Mutating a minibinder against a bacterial ATP-binding protein

The target is a bacterial ATP-binding protein, or possibly one domain of it.

Target sequence: MKKSILALSFLAFCSVNALEIQEIKGLSYPESVYVDEESVYVSNLGKELAPLNKDNDGFIAKLNKDGKIIENDFIKNLNAPKGMSKIGDILYITDIDVVYGFNVKNKKEVFKLAIKNAVFLNDIAVLSDDVLLVSDTGTGFIHKIFLKDKKYENFIHLDPKYGGPNGLLVDKNTLFVAGYDPSDKTGGKIISIDINTKEIKELSDKVEQFDGIVFDKNKNLLISSWGKNLQGYIYNLKDGKEIKLNLKDIKGPADIFFDGEYLWVPKMAENALIKVKL

Starting binder sequence: EKKLNKSYAERQYKQLLKVLKKLKKDDEDSDFFGVPPSPNAWSYLIELLEKLEEAVDDDDAEEYRRILRILLRAFGNADDNFDFFDFLDDDD

The predicted pose of the binder on its target:
Amino acid sequence: MKKSILALSFLAFCSVNALEIQEIKGLSYPESVYVDEESVYVSNLGKELAPLNKDNDGFIAKLNKDGKIIENDFIKNLNAPKGMSKIGDILYITDIDVVYGFNVKNKKEVFKLAIKNAVFLNDIAVLSDDVLLVSDTGTGFIHKIFLKDKKYENFIHLDPKYGGPNGLLVDKNTLFVAGYDPSDKTGGKIISIDINTKEIKELSDKVEQFDGIVFDKNKNLLISSWGKNLQGYIYNLKDGKEIKLNLKDIKGPADIFFDGEYLWVPKMAENALIKVKL
Amino acid sequence: EKKLNKSYAERQYKQLLKVLKKLKKDDEDSDFFGVPPSPNAWSYLIELLEKLEEAVDDDDAEEYRRILRILLRAFGNADDNFDFFDFLDDDD
């Protein structure tokens, strides 16, 4: 009787642990992923692992929700595209020192804003239908972009002790930021920023090269870390533990996305993307 | 505040670019720096130098000094094998 209950519990547990991890190959140093109702968009740095080369070989790949590449060069002739966010049919993309917007229905550029002093534009978070927040990992600024006016201003300038701002996540009046040291000497912090007061709180004692930051379905923070020696992983802030995947260390887990069911993880230094059911 | 000393600034960033282009071209993991920078750090260094060039072209002294301070913080003499200050001081 006790053995039968234990065996049933063990089978259910093993069945859950065997759930869907899919690896999608054929990408070119993917940095970021954005998932909407029908499509998956993946930013690709181009032919080299060089996030700031202005060599015009960066592109956005379009996949379906099953992880099949529908069009590998969906948007092309970018330099080194990174973060993406979508408002309506417009996909906004950071490309080193420019923010582009492309209409995904016809692939036409409909927005372009050069940020004069930008060095390392990285992630995009939507604050409202008219306002984006964009991180610059190289300067320590987070910029506030007003889309209708095609203007920007500085939202905050982070102290270097937090690293450069990388991943951004907005929840109501809180901005969560994953820190990354672009000189690769030390690392960054995971912080929250009150959007109105600019008060900063450190959310962890870890100092690592963090990249993407999202909520899971329970609103726990998941953060990608490059680790050391390309031994990257996905960190769950709530329990302070690595999410266990049936894979070797992830080489360069970059800007991640949770679509409500699956976590999408670019493996930037492995030319691949994984899709993981949470 | 003040106007950029354009000829001095131009010599400064061109000397840095010349060194870096030689290192990238000639060295596939040279021990010139002792420990080679990561690909991300190389890319960051090159971009900062390109922004210095833009600041010179724009005659923007404030921006030039800002980028130079970022370079110094990131790659300056802080227990690294790479020292921009020693490089800049040798030839001037």
């Amino acid at each position: 009787m006790k053995k039968s209950i234990l065996a049933l519990s063990f089978l259910a547990f093993c069945s859950v642990n065997a759930l869907e991890i899919q690896e999608i190959k054929g990408l070119s140093y993917p940095e970021s992923v954005y998932v909407d109702e029908e499509s998956v968009y993946v930013s690709n740095l181009g032919k080299e692992l060089a996030p700031l080369n202005k060599d015009n070989d960066g592109f956005i790949a379009k996949l379906n929700k099953d992880g099949k590449i529908i069009e590998n060069d969906f948007i092309k002739n970018l330099n080194a595209p990174k973060g993406m966010s979508k408002i309506g049919d417009i996909l906004y993309i950071t490309d080193i020192d420019v923010v582009y917007g492309f209409n995904v229905k016809n692939k036409k550029e409909v927005f372009k804003l050069a940020i004069k002093n930008a060095v390392f534009l990285n992630d995009i978070a939507v604050l409202s239908d008219d306002v984006l927040l964009v991180s610059d990992t190289g300067t320590g600024f987070i910029h506030k972009i007003f889309l209708k006016d095609k203007k920007y201003e500085n939202f905050i300038h982070l102290d270097p002790k937090y690293g450069g701002p990388n991943g951004l996540l907005v929840d109501k009046n809180t901005l969560f930021v994953a820190g990354y040291d672009p000189s690769d000497k030390t690392g960054g912090k995971i912080i929250s920023i009150d959007i109105n007061t600019k008060e900063i709180k450190e959310l962890s004692d870890k100092v690592e090269q963090f990249d993407g930051i999202v909520f899971d379905k329970n609103k726990n923070l998941l953060i990608s870390s490059w680790g050391k020696n390309l031994q990257g992983y996905i960190y769950n802030l709530k329990d302070g533990k690595e999410i266990k995947l049936n894979l070797k260390d992830i080489k360069g887990p970059a800007d991640i996305f949770f679509d409500g069911e699956y976590l999408w993880v670019p493996k930037m230094a492995e030319n691949a993307l994984i899709k993981v059911k949470l | 505040e003040k106007k950029l000393n354009k000829s001095y600034a131009e010599r400064q960033y061109k000397q840095l670019l010349k060194v870096l282009k030689k290192l990238k071209k000639d060295d596939e993991d040279s021990d010139f720096f002792g420990v080679p920078p990561s690909p991300n750090a190389w890319s960051y260094l090159i971009e900062l130098l390109e922004k210095l060039e833009e600041a010179v072209d724009d005659d923007d002294a404030e921006e030039y000094r800002r980028i130079l301070r970022i370079l110094l913080r990131a790659f300056g003499n802080a227990d690294d094998n790479f020292d921009f200050f020693d490089f800049l001081d040798d030839d001037d």

All structures and binding effects here are computed estimates that would need confirming by experiment.

Candidate 1 tests S43W with E47F, and the predicted result is a large loss of binding relative to the starting design. In the binder's second helix, Ser43 originally rests against target Ala50 and Pro51 and hydrogen-bonds to the Leu52 backbone, while binder Glu47 lies on target Leu52 and Val119. The variant cannot be placed reliably on the target. The two aromatic rings may be too bulky for this surface, though their effects cannot be separated. The starting design remains the current lead.

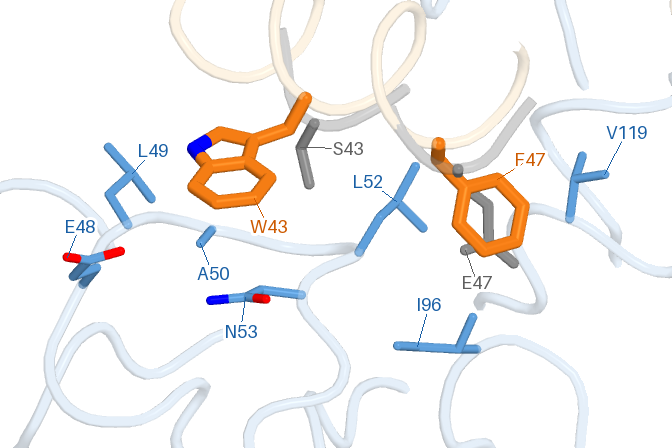
S43W and E47F near target Ala50, Leu52 and Val119, with old side chains gray, new ones orange and target residues blue. Throughout, dashed lines are the polar contacts of just the one model drawn; the discussion ignores those that don't recur across predictions.

Candidate 2, E47M with I70L: predicted to bind more tightly than the current lead. Binder Met47 keeps the contact with target Leu52 and Val119 and removes a negative charge near target Asp97, which plausibly relieves repulsion. In the third helix, Leu70 only grazes target Gly138 and Thr139, as isoleucine did. Binder Ala74 and Phe75 lose their contacts with target Lys185 and Ser183, respectively. Both mutations are kept.

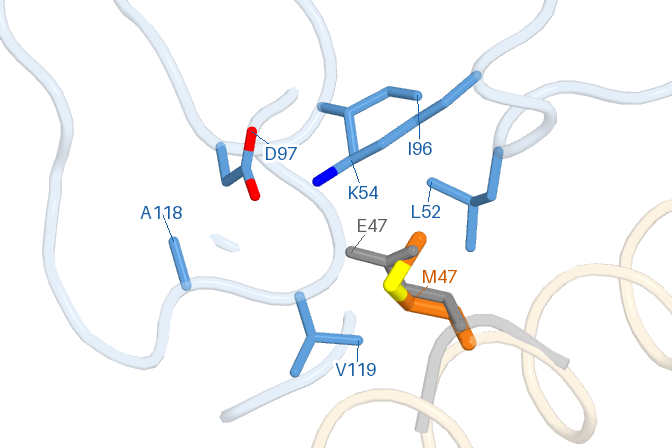
E47M beside target Leu52, Asp97 and Val119.

Candidate 3 introduces N40I, and predicted binding goes up. Near the start of the binder's second helix, Asn40 touches target Pro51 and hydrogen-bonds to Tyr180. Isoleucine gives up that bond but nestles against target Leu49, Pro51, Phe120 and Trp226. Covering this hydrophobic patch appears to be worth more than the polar contact. N40I is carried forward.

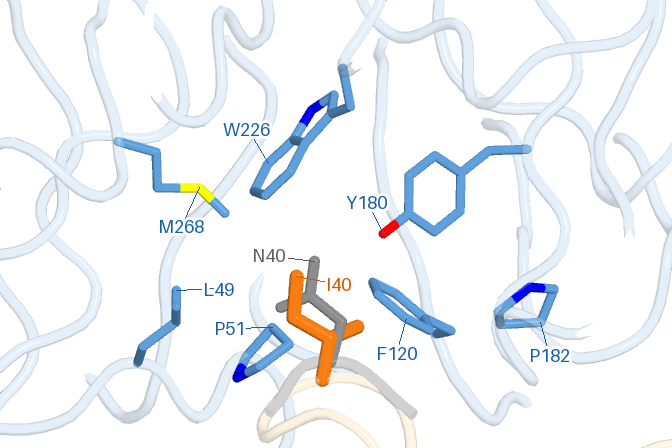
N40I among target Leu49, Pro51, Phe120, Tyr180 and Trp226.

In candidate 4, the combination of S43N, M47Q and F75L is computed to be favorable for binding. In the current lead, Ser43 touches target Ala50, Pro51 and Leu52. Asn43 does the same and adds hydrogen bonds to target Asn53 and the Leu52 backbone. Binder Gln47 stays on target Leu52 and Val119 and gains a bond to the Val119 backbone. Binder Leu75 just brushes target Lys185, where phenylalanine had no stable contact, and binder Pro39 leaves target Leu49. Amides pairing with exposed loop backbone offer a plausible explanation, but no mutation is isolated. All three are kept.

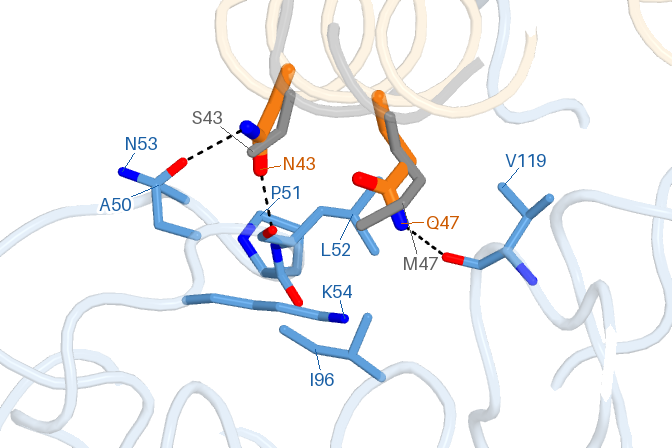
S43N and M47Q with target Pro51, Leu52, Asn53 and Val119.

Candidate 5 pairs L20W with A41P, which according to the model likely diminishes binding severely. Binder Leu20, in the first helix, has no lasting target contact, while Ala41, in the second, sits against target Ser183. No dependable bound arrangement emerges for the variant. Proline could distort the contacting helix, or tryptophan could disturb the binder's fold. Neither is retained.

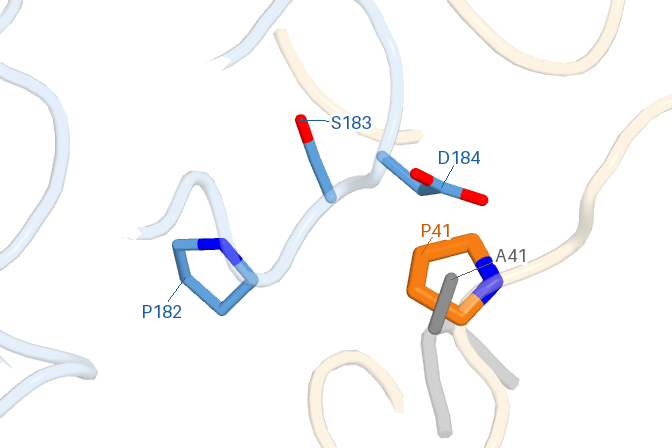
A41P, laid onto the earlier design's pose, near target Pro182, Ser183 and Asp184.

With L70Y and A74I in candidate 6, the modelled complex seems far more loosely bound. Both lie in the binder's third helix. Tyr70 skims target Gly138 and Thr139 much as leucine did, and just reaches His157. Ile74 presses on target Ser183, where alanine only grazed Ser183 and Lys185. These contacts do not explain so large a drop, although extra bulk may hinder the seating of this helix. The current lead stands.

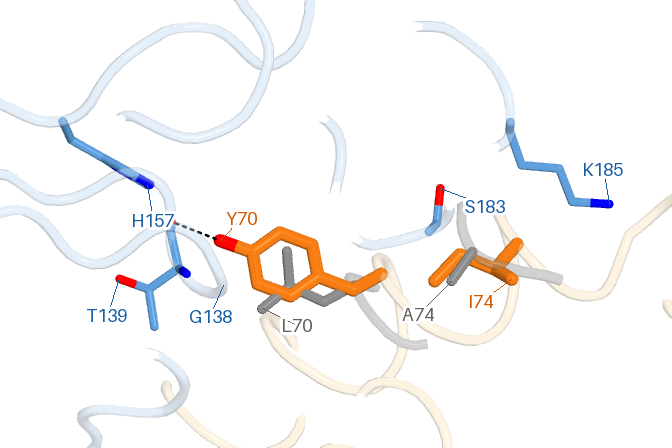
L70Y and A74I with target Gly138, Thr139, His157, Ser183 and Lys185.

Candidate 7 tests I46K with E63G, and the result is a predicted gain over the current lead. Lys46, in the second helix, lightly touches target Asn53, where isoleucine had no steady partner. In the third helix, Gly63 gives up most of glutamate's contact with target Asn117. Binder Asp60 now forms a salt bridge with target Lys116 and a hydrogen bond to Asn117, and binder Leu70 settles on target Thr139. Removing the glutamate may let the Asp60 loop approach, though the gain belongs to the pair. Both are kept.

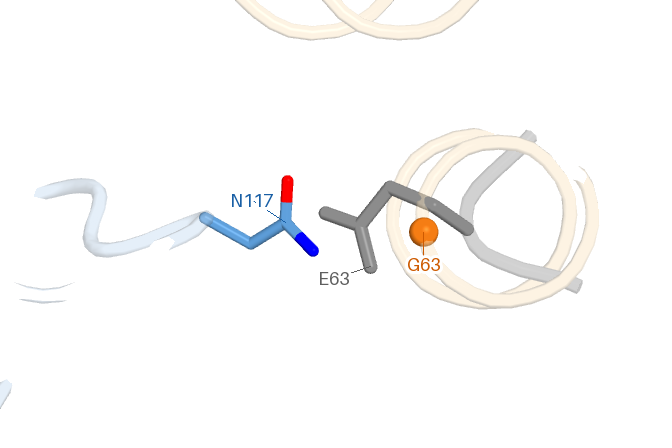
E63G next to target Asn117.

Candidate 8, A74W with N77F: predicted to bind more loosely than the current lead. Binder Trp74 leans more fully on target Ser183 than alanine did and bonds through its backbone to Lys185. However, Phe77 loses the hydrogen bonds that Asn77, also in the third helix, makes to those same residues. The salt bridge from binder Asp80 to target Lys185 disappears too. The added packing apparently cannot replace this polar network, and both mutations are dropped.

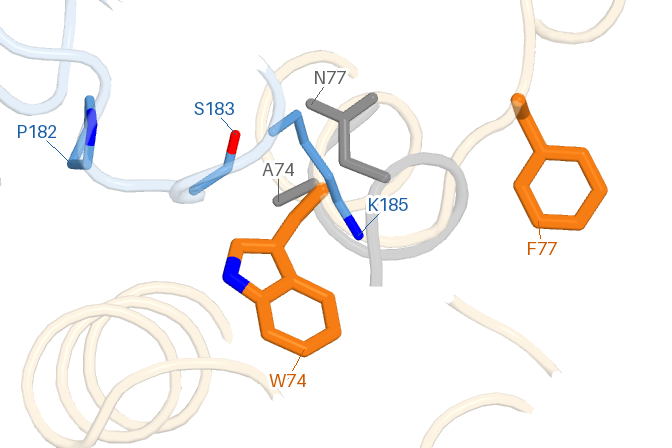
A74W and N77F near target Pro182, Ser183 and Lys185.

Candidate 9 carries Q47M and R66K, and predicted binding stays about where it is. Binder Met47 trades the hydrogen bond to the target Val119 backbone for wider packing that takes in Lys54 and Ile96. In the third helix, Lys66 loses arginine's contact with target Phe141, and elsewhere binder Asn43 slips off target Pro51. The gains and losses may cancel. The current lead is unchanged.

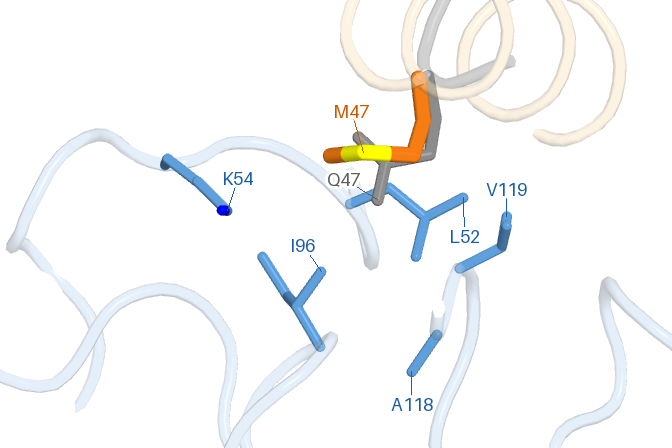
Q47M among target Leu52, Lys54, Ile96 and Val119.

In candidate 10, I40L with Y44H is computed to be roughly neutral for binding. Binder Leu40 covers target Leu49, Pro51 and Trp226 just as isoleucine does. Tyr44, in the second helix, spans target Leu52, Val119, Gly138, Pro182 and Ser183 and bonds to the Gly138 backbone, whereas histidine retains only Pro182. Binder Asn43 also leaves target Pro51. New contacts may compensate: binder Lys51 meets target Asn117, and binder Glu54 forms a salt bridge with target Lys54, albeit near the like-charged Asp97. Neither mutation is adopted.

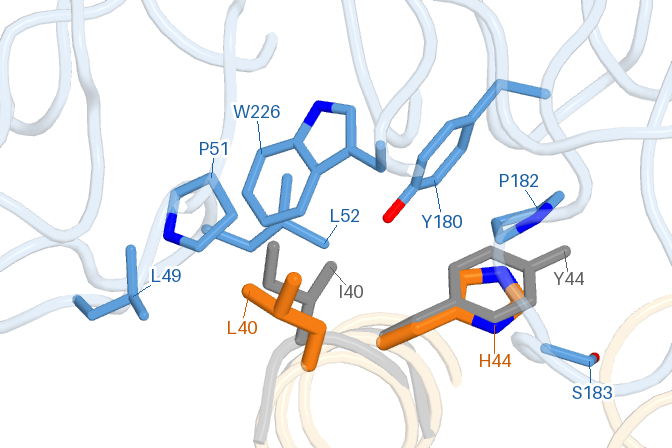
I40L and Y44H with target Leu49, Pro51, Leu52, Pro182 and Trp226.

Candidate 11 combines A41P and A78E, and the model suggests that this diminishes binding. Binder Pro41 still touches target Ser183, and position 78 in the third helix has no stable contact before or after. Binder Pro39 regains target Leu49, but binder Ser38 loses its hydrogen bond to target Asp184, and binder Asn77 loses its bond to target Ser183 and its packing against Lys185. Both candidates containing Pro41 fare poorly, which casts suspicion on it without isolating it. The pair is discarded.

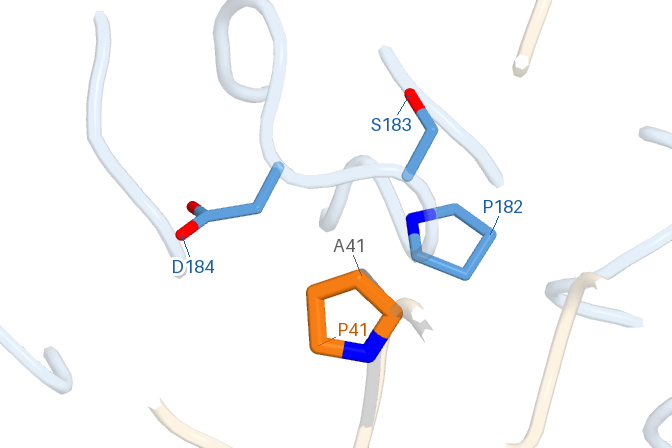
A41P beside target Pro182, Ser183 and Asp184.

With I40L and E54A in candidate 12, the modelled complex seems about as tightly bound. Binder Leu40 again matches isoleucine on target Leu49, Pro51 and Trp226. Ala54, in the second helix, loses only a glancing contact with target Lys54, and binder Asn43 comes off target Pro51. Either branched hydrophobic residue appears to suit position 40. The current lead stays.

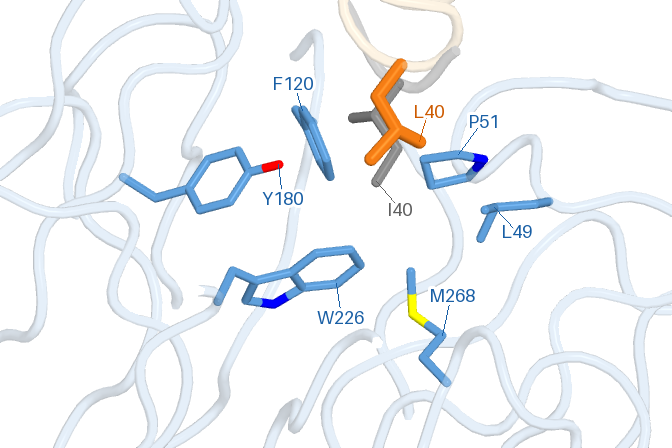
I40L among target Leu49, Pro51, Phe120 and Trp226.

Candidate 13 examines A74L alone, and the result is a predicted loss relative to the current lead. Like tryptophan, binder Leu74 gains packing on target Ser183 and a backbone hydrogen bond to Lys185. Meanwhile, binder Asn77 loses its bond to target Ser183 and its packing on Lys185, and binder Asp80 loses its salt bridge. Bulk at position 74 probably displaces these polar contacts, a reading that also fits the poor showing of the isoleucine and tryptophan variants. Ala74 is retained.

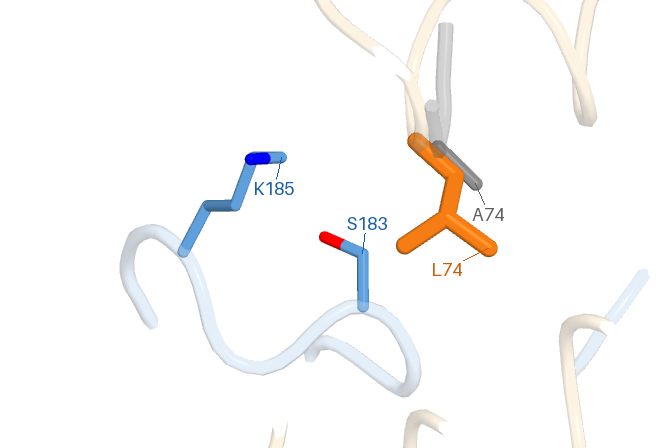
A74L next to target Ser183 and Lys185.

Candidate 14, K51W with N77Y: expected to bind more loosely than the current lead. Although close to the like-charged target Lys54, Lys51 in the binder's second helix forms a salt bridge with target Asp97 and bonds to the Ala118 backbone. Tryptophan replaces these with packing on target Val119, from which binder Gln47 and Leu48 disengage. Binder Tyr77 loses asparagine's hold on target Ser183 and Lys185, while binder Arg66 picks up target Asn117. Either mutation could account for the decline, and neither is kept.

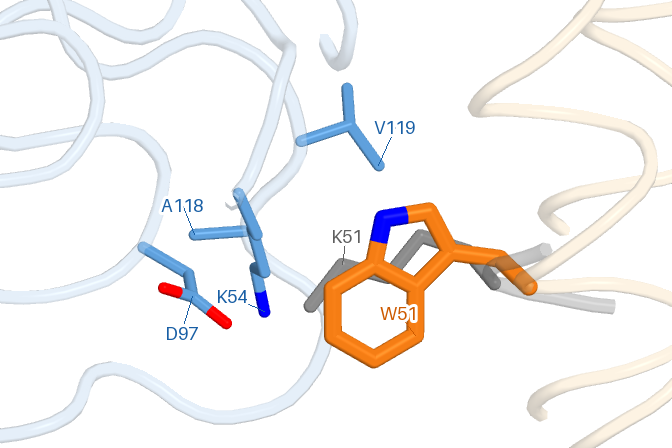
K51W near target Lys54, Asp97, Ala118 and Val119.

Candidate 15 introduces R66M and G76K, and predicted binding goes up. In the third helix, Arg66 lies against target Phe141, whereas methionine only brushes Asn117, Thr139 and Phe141. Binder position 76 has no persistent target contact in either form. The contacts do not explain the gain, though replacing a glycine might stabilize the helix. Both mutations join the current lead.

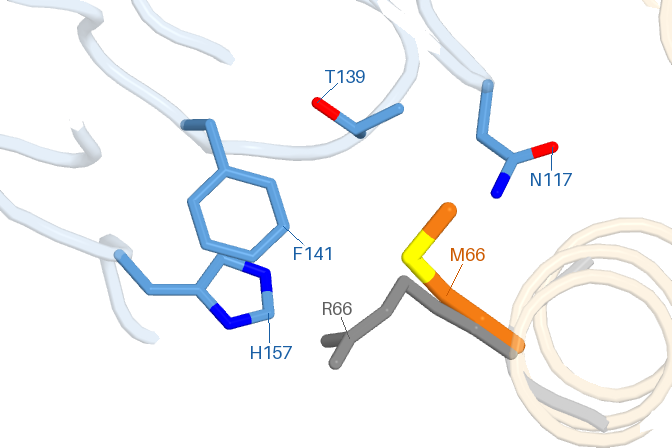
R66M with target Asn117, Thr139, Phe141 and His157.

In candidate 16, L16V with L88E is computed to be unfavorable for binding. These positions, in the binder's first and fourth helices, have no steady contact with the target before or after. Any cause is presumably indirect, perhaps a less stable fold without the leucines. Both mutations are dropped.

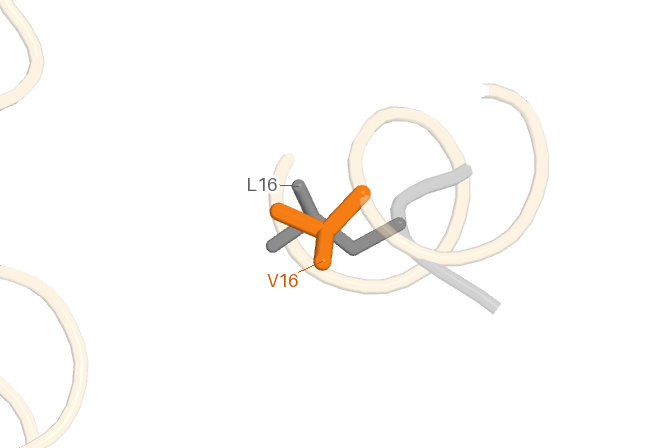
L16V, with no target residue close enough to be drawn.

The best design overall is candidate 15, which is predicted to bind far better than the start, with a confidently modelled interface. It carries N40I, S43N, I46K, E47Q, E63G, R66M, I70L, F75L and G76K.

Final binder sequence: EKKLNKSYAERQYKQLLKVLKKLKKDDEDSDFFGVPPSPIAWNYLKQLLEKLEEAVDDDDAEGYRMILRLLLRALKNADDNFDFFDFLDDDD

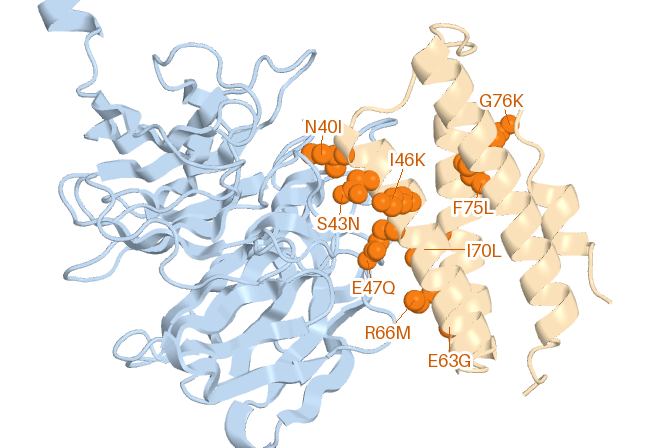
The final complex, with the target pale blue, the binder pale orange and side chains that differ from the start as orange spheres.

The predictions favor a binder whose second helix combines hydrophobic packing with hydrogen bonds to the target's loops. Position 40 calls for isoleucine or leucine against target Leu49, Pro51 and Trp226. Asparagine at 43 suits target Leu52 and Asn53, and an uncharged, flexible glutamine or methionine at 47 suits target Leu52 and Val119. Binder Leu48 adds packing on target Val119, and lysine at 51 complements target Asp97. Binder Tyr44 makes broad contact, although a variant with histidine there fares similarly.

Around that helix, the predictions favor polar anchors with small neighbors: binder Asp60 at target Lys116 and Asn117 with glycine at 63, binder Asn77 at target Ser183 and Asp80 at target Lys185 with alanine at 74, and binder Ser38 at target Asp184 with alanine at 41. The clearest thing to avoid is a larger side chain at 74. On the weaker evidence of paired mutations, the predictions also disfavor proline at 41, aromatic residues at 43, 47, 51, 70 and 77, and replacing the binder's leucines at 16, 20 and 88.